Engineer: The target is an HPt domain-containing protein.

Target sequence: MIEPNLNYIEQLARGDDSIRQTLIQVIKDEFPDEKKEYFECLKTKNSEIIASNVHRIKHKFSILGLETSYNSAVKLEEVLRNNQSNQGLQEEFENTLAAITKYLKTI

Starting minibinder sequence: SDDNREELKKILKELEEIIEELEEEEEEEEEEDEEDEELLQNIKEILKAIERILKSPGPIDPRSVPILRYFADYFEEKRRKRLAQ

Analyst: Every structure and every effect on binding described here comes from computation rather than measurement.

Engineer: What does p.Ile46Phe, in the binder's second helix, do?

Analyst: It is predicted to leave binding about the same, so the starting design stays. Isoleucine and phenylalanine both rest against the target's Leu23. The larger ring finds no new partner, which suggests that extra bulk is tolerated but adds little.

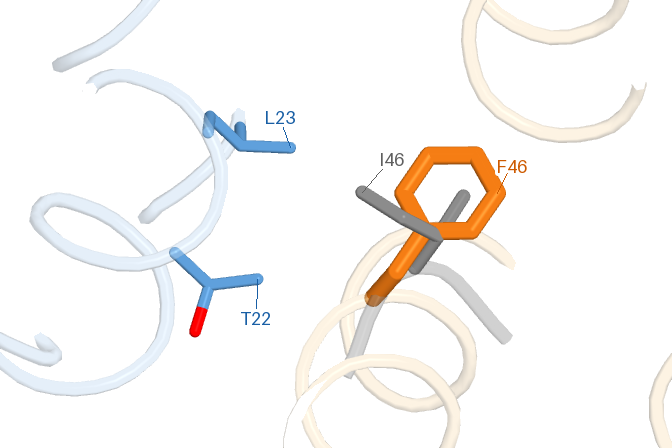
The change p.Ile46Phe, with the old side chain in gray, the new one in orange, and target residues Thr22 and Leu23 in blue. Each close-up shows one of several predicted models, with close polar atoms joined by dashes; a bond that most other predictions lack is treated as absent in the text.

Engineer: And p.Glu45Asn, next door?

Analyst: That is predicted to strengthen binding, and it becomes the best design so far. Glutamate hydrogen-bonds to the target's Ser18 but puts a negative charge near its Asp16. Neutral asparagine keeps that bond and adds others to the target's Ser18 backbone and Thr22. Relief of repulsion and better hydrogen bonding may both contribute.

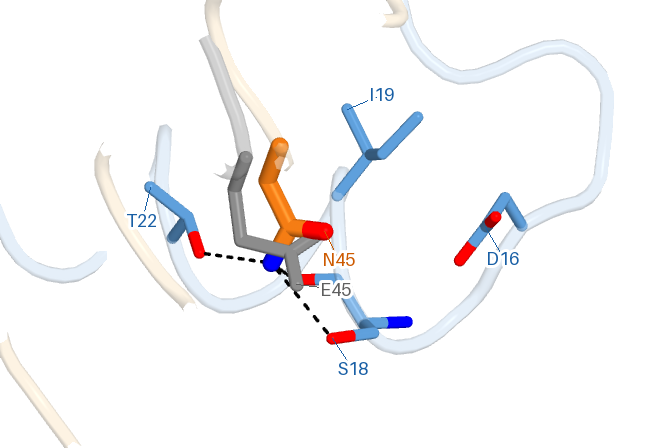
The change p.Glu45Asn, with target residues Asp16, Ser18, Ile19 and Thr22.

Engineer: With Asn45 carried forward, how does p.Ile46Glu fare?

Analyst: It is predicted to bind worse and is dropped. In this design isoleucine lies against the target's Thr22, whereas glutamate finds no lasting contact. A charge is costly to pull out of water, so it probably suits this largely nonpolar spot poorly.

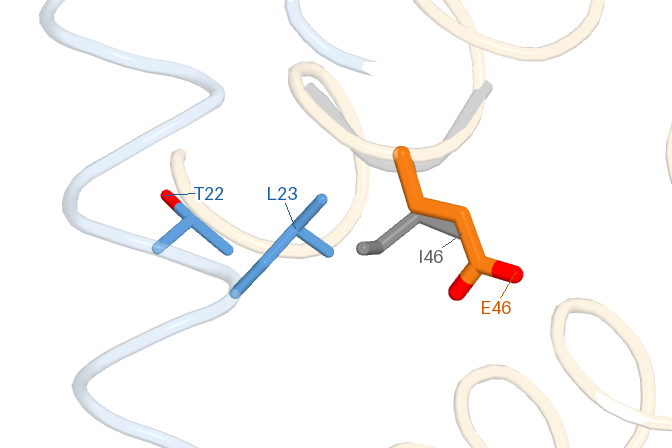
The change p.Ile46Glu, with target residues Thr22 and Leu23.

Engineer: What about p.Ile67Met, in the third helix?

Analyst: Predicted binding is essentially unchanged, so isoleucine stays. It sits against the target's Tyr8 and Ile63, and flexible methionine keeps those contacts while also reaching Ser62. Meanwhile, the binder's Arg63 loses its salt bridge to the target's Glu67, so gains and losses may cancel.

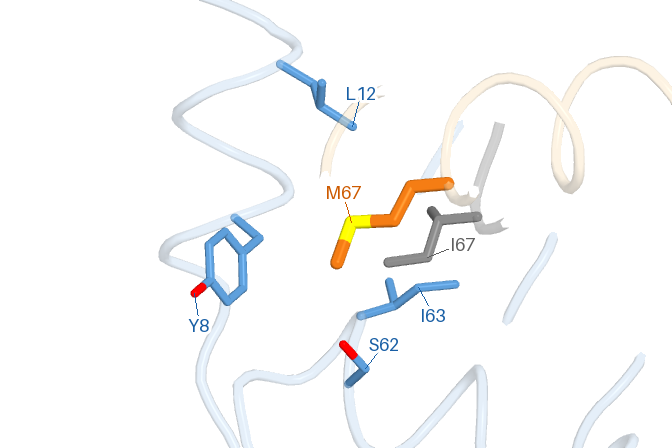
The change p.Ile67Met, with target residues Tyr8, Leu12, Ser62 and Ile63.

Engineer: Back in the second helix, what comes of p.Ala49Gly?

Analyst: It is predicted to bind about as well, and alanine is retained. Either residue only grazes the target's Leu12 and Ile19, so the methyl group seems to contribute little.

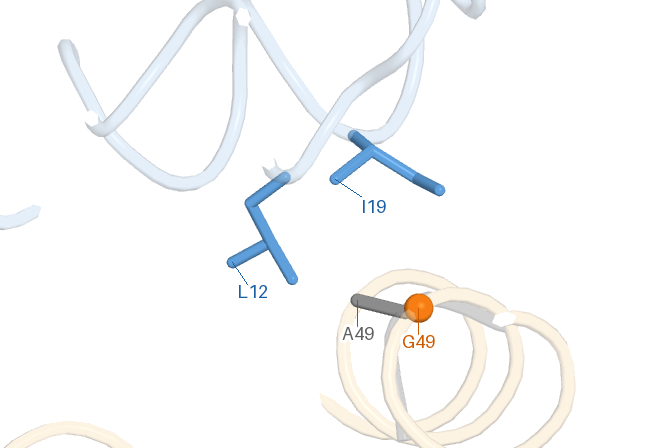
The change p.Ala49Gly, with target residues Leu12 and Ile19.

Engineer: How does p.Asn45Asp+p.Arg52Glu+p.Phe71Glu do, across both of those helices?

Analyst: It is predicted to weaken binding greatly and is discarded. The binder shifts on the target. Its Asp45 loses the hydrogen bonds to the target's Ser18, and its Glu52 loses arginine's salt bridge to Asp16. The binder's Phe71 had nestled among the target's Leu23, Val26, Ile27 and Ile63. Glutamate gives that up, pairing with the target's Lys60 but sitting near the negative Glu30. Losing hydrophobic contact is a plausible cost, though this trial cannot apportion blame.

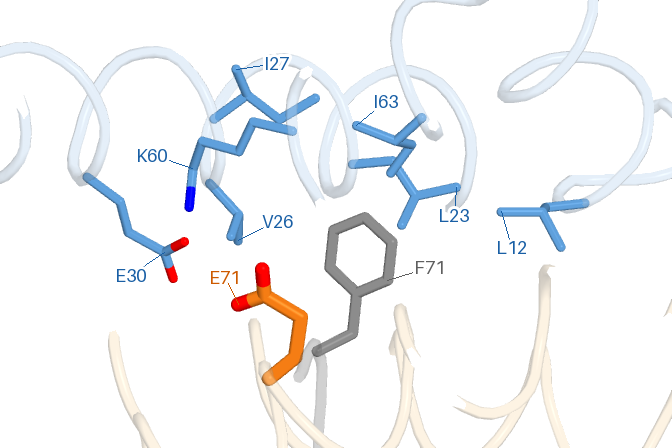
The change p.Phe71Glu, with target residues including Leu23, Val26, Glu30, Lys60 and Ile63.

Engineer: And p.Arg52Asp alone, in the second helix?

Analyst: Predicted binding holds level, and arginine stays. Aspartate still touches the target's Arg14, but loses the salt bridge to Asp16 and the hydrogen bond to the Ala13 backbone. Those interactions look important, yet are apparently dispensable here.

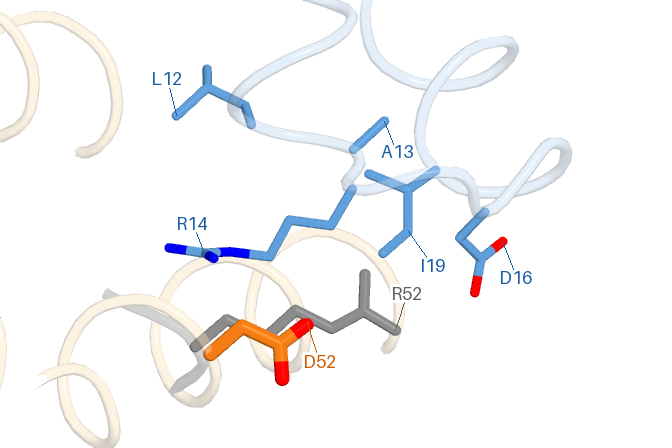
The change p.Arg52Asp, with target residues including Ala13, Arg14 and Asp16.

Engineer: What happens with p.Asn45Val?

Analyst: The design is predicted to bind far worse, so asparagine remains. Valine still leans on the target's Ile19 and Thr22, but its side chain cannot make the hydrogen bonds to Ser18 and Thr22. The binder's Asn42 also loses its bond to Thr22. This suggests that the position needs polar partnering as well as freedom from charge.

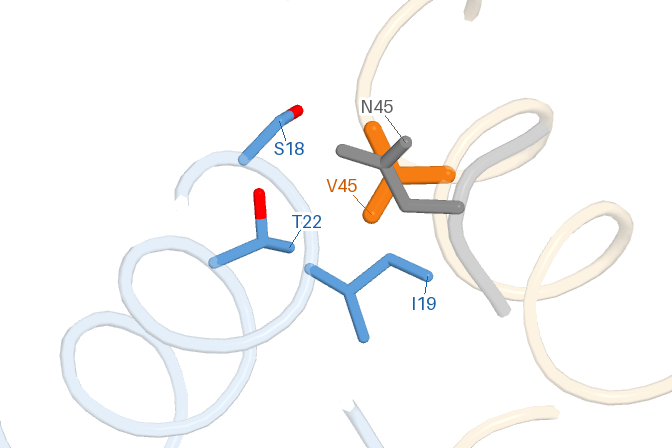
The change p.Asn45Val, with target residues Ser18, Ile19 and Thr22.

Engineer: How about p.Tyr70Leu, in the third helix?

Analyst: It makes no appreciable difference to predicted binding and is not kept. Tyrosine contacts the target's Val26 and Ile63 and hydrogen-bonds to Glu30 and Lys60, while leucine only skims that surface. A new salt bridge from the binder's Lys78 to the target's Asp29 may compensate, or the tyrosine may simply matter little.

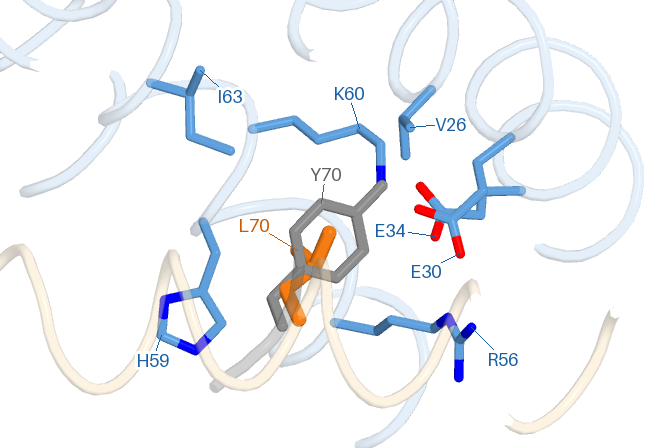
The change p.Tyr70Leu, with target residues including Val26, Glu30, Lys60 and Ile63.

Engineer: What is the result for p.Lys48Asn+p.Arg52Glu+p.Ile67Met?

Analyst: The combination is predicted to weaken binding sharply, and none of it carries forward. In the second helix, position 48 lets go of the target's Ile19, and position 52 loses its bonds to Ala13 and Asp16. The binder's Asn45 also loses its hydrogen bonds to the target's Ser18. Methionine keeps isoleucine's contacts and was neutral alone, so a loosened second helix is the likelier cause, without any single change being implicated.

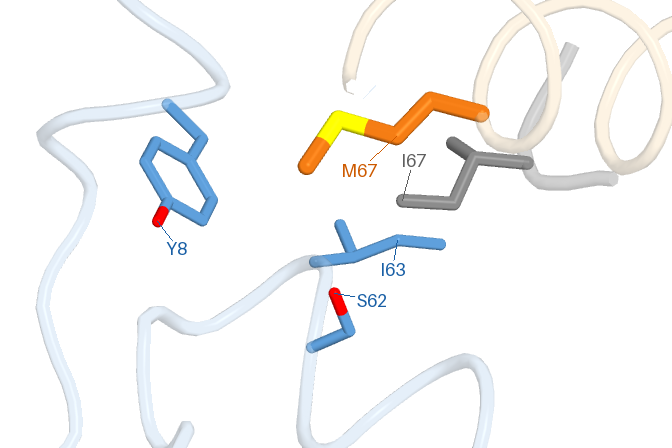
The change p.Ile67Met, with target residues Tyr8, Ser62 and Ile63.

Engineer: And p.Ser56Asp, in the loop between those helices?

Analyst: It is predicted to bind similarly, so serine stays. A hydrogen bond to the target's Arg14 becomes a salt bridge. The added attraction may be offset by the cost of shedding water from the charged groups.

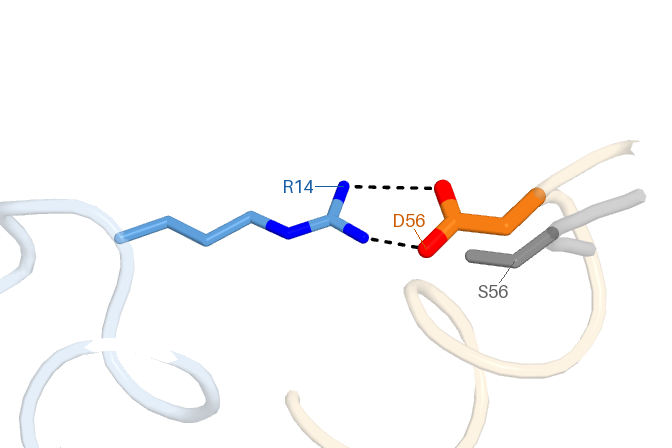
The change p.Ser56Asp, with target residue Arg14.

Engineer: What does p.Phe71Tyr do in the third helix?

Analyst: It is predicted to bind better, and it joins Asn45 in the best design so far. The ring stays against the target's Leu23, Val26 and Ile63, though no longer Ile27, and tyrosine adds a hydrogen bond to the Leu23 backbone. The benefit probably comes from gaining a polar anchor while preserving most of the hydrophobic fit.

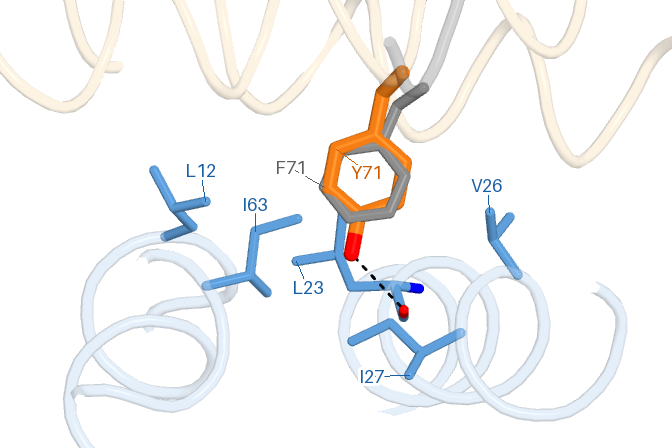
The change p.Phe71Tyr, with target residues including Leu23, Val26, Ile27 and Ile63.

Engineer: From there, what about p.Lys48Gln+p.Tyr71Val+p.Tyr74Thr?

Analyst: That is predicted to weaken binding and is set aside. The binder's Val71 loses the backbone hydrogen bond and scarcely reaches the target's Leu23 and Val26. Its Thr74 keeps contact with the target's Glu30 but not Val26, and its Gln48 only brushes Asp16 and Ile19. Smaller side chains may leave the hydrophobic patch poorly covered, although the individual effects cannot be separated.

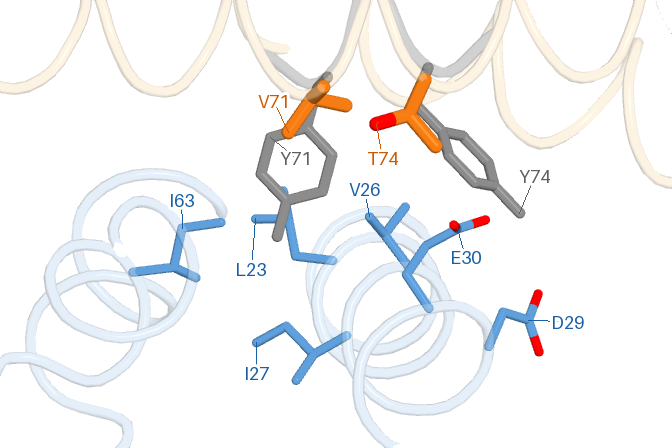
The changes p.Tyr71Val+p.Tyr74Thr, with target residues including Leu23, Val26, Glu30 and Ile63.

Engineer: How does p.Lys48Arg+p.Arg63Lys+p.Tyr70Lys turn out?

Analyst: It is predicted to strengthen binding, so all three changes enter the best design so far. The binder's Arg48 keeps contact with the target's Ile19 and adds a salt bridge to Asp16. In the third helix, Lys63 preserves the contact with the target's Tyr8 and the salt bridge to Glu67. The binder's Lys70 trades tyrosine's contacts for a place against the target's His59. Better charge pairing may help, but no single change can take the credit.

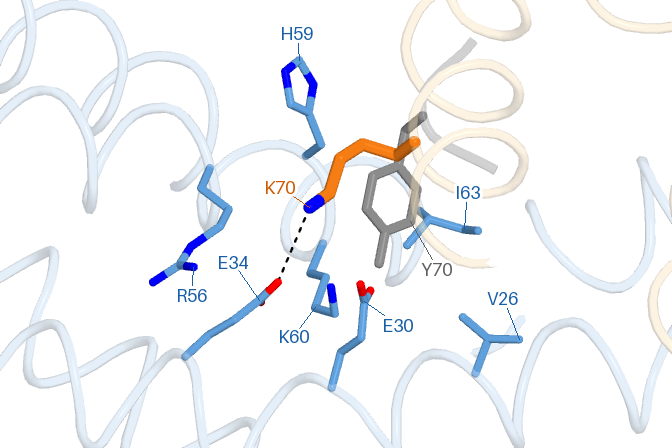
The change p.Tyr70Lys, with target residues including Glu30, His59, Lys60 and Ile63.

Engineer: What about p.Asp61Gly, in the loop before the third helix?

Analyst: It is predicted to bind much worse and is rejected. The variant cannot be placed reliably on the target, so its contacts are uncertain. Aspartate only grazes the target's Tyr8 and Gln11, which does not explain the loss. Glycine might make the loop too flexible, but that is conjecture.

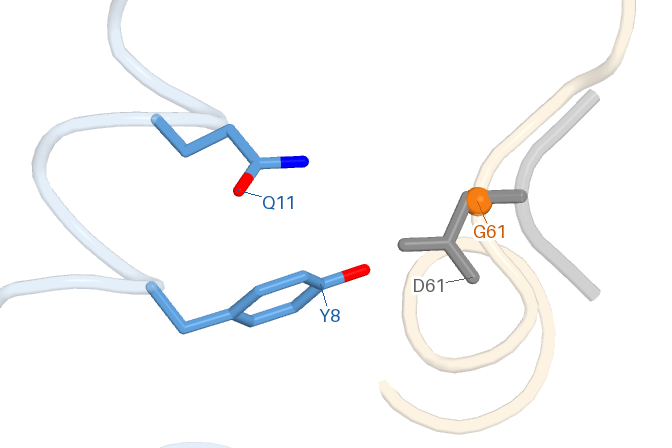
The p.Asp61Gly variant laid onto the earlier design's pose, with target residues Tyr8 and Gln11.

Engineer: And p.Ala49Val, in the second helix?

Analyst: Predicted binding barely moves, so alanine stays. Valine reaches the target's Leu12 in addition to Ile19, but the binder's neighbouring Arg48 loses its hold on Asp16 and Ile19. The exchange appears roughly even.

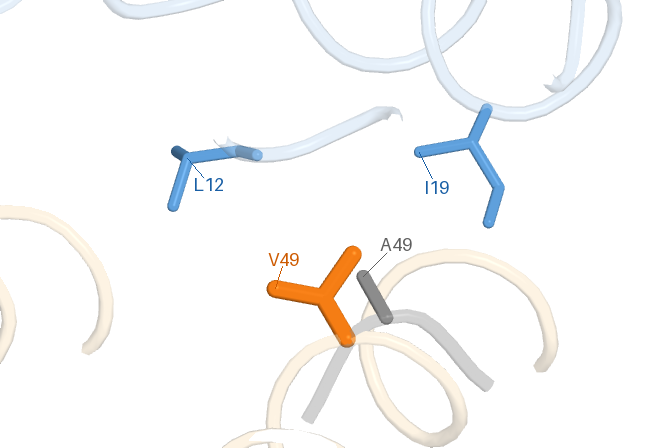
The change p.Ala49Val, with target residues Leu12 and Ile19.

Engineer: Which design is best overall?

Analyst: The one carrying p.Glu45Asn+p.Lys48Arg+p.Arg63Lys+p.Tyr70Lys+p.Phe71Tyr. It is predicted to bind far better than the start, and its interface is modelled with confidence.

Final sequence: SDDNREELKKILKELEEIIEELEEEEEEEEEEDEEDEELLQNIKNILRAIERILKSPGPIDPKSVPILRKYADYFEEKRRKRLAQ

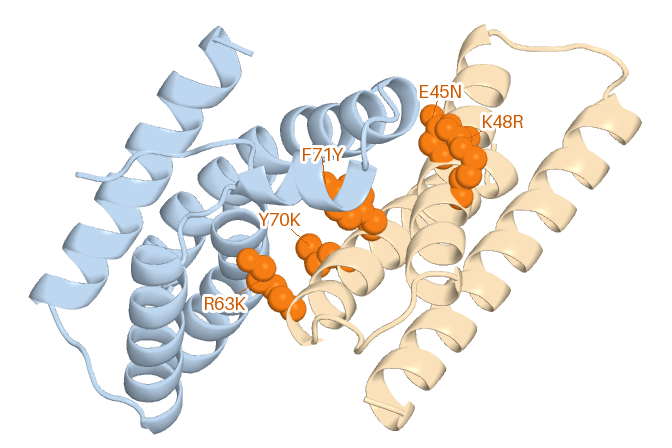
The whole final complex, with the target in pale blue, the binder in pale orange, and side chains that differ from the start as orange spheres.

Engineer: So what does this target want from a binder?

Analyst: The predictions point most clearly to binder positions 45 and 71. At 45 they favor a neutral hydrogen-bonding side chain, asparagine, facing the target's Ser18 and Thr22. At 71 they favor an aromatic ring against the target's Leu23, Val26 and Ile63, preferably tyrosine with its bond to the backbone.

Around these, the binder's Ile46, Ile67, Tyr74 and Phe75 supply nonpolar contact, while its Arg48, Lys63 and Lys78 pair with the target's Asp16, Glu67 and Asp29, though the separate worth of those pairs is untested. Binder positions 49, 52, 56, 67 and 70 tolerate the single changes tried, so an extra contact need not improve predicted binding.

The predictions argue against glutamate or valine at binder position 45, glutamate at 46, and glycine at 61. They also disfavor combinations that remove the ring at 71 or strip the positive charges from 48 and 52 together.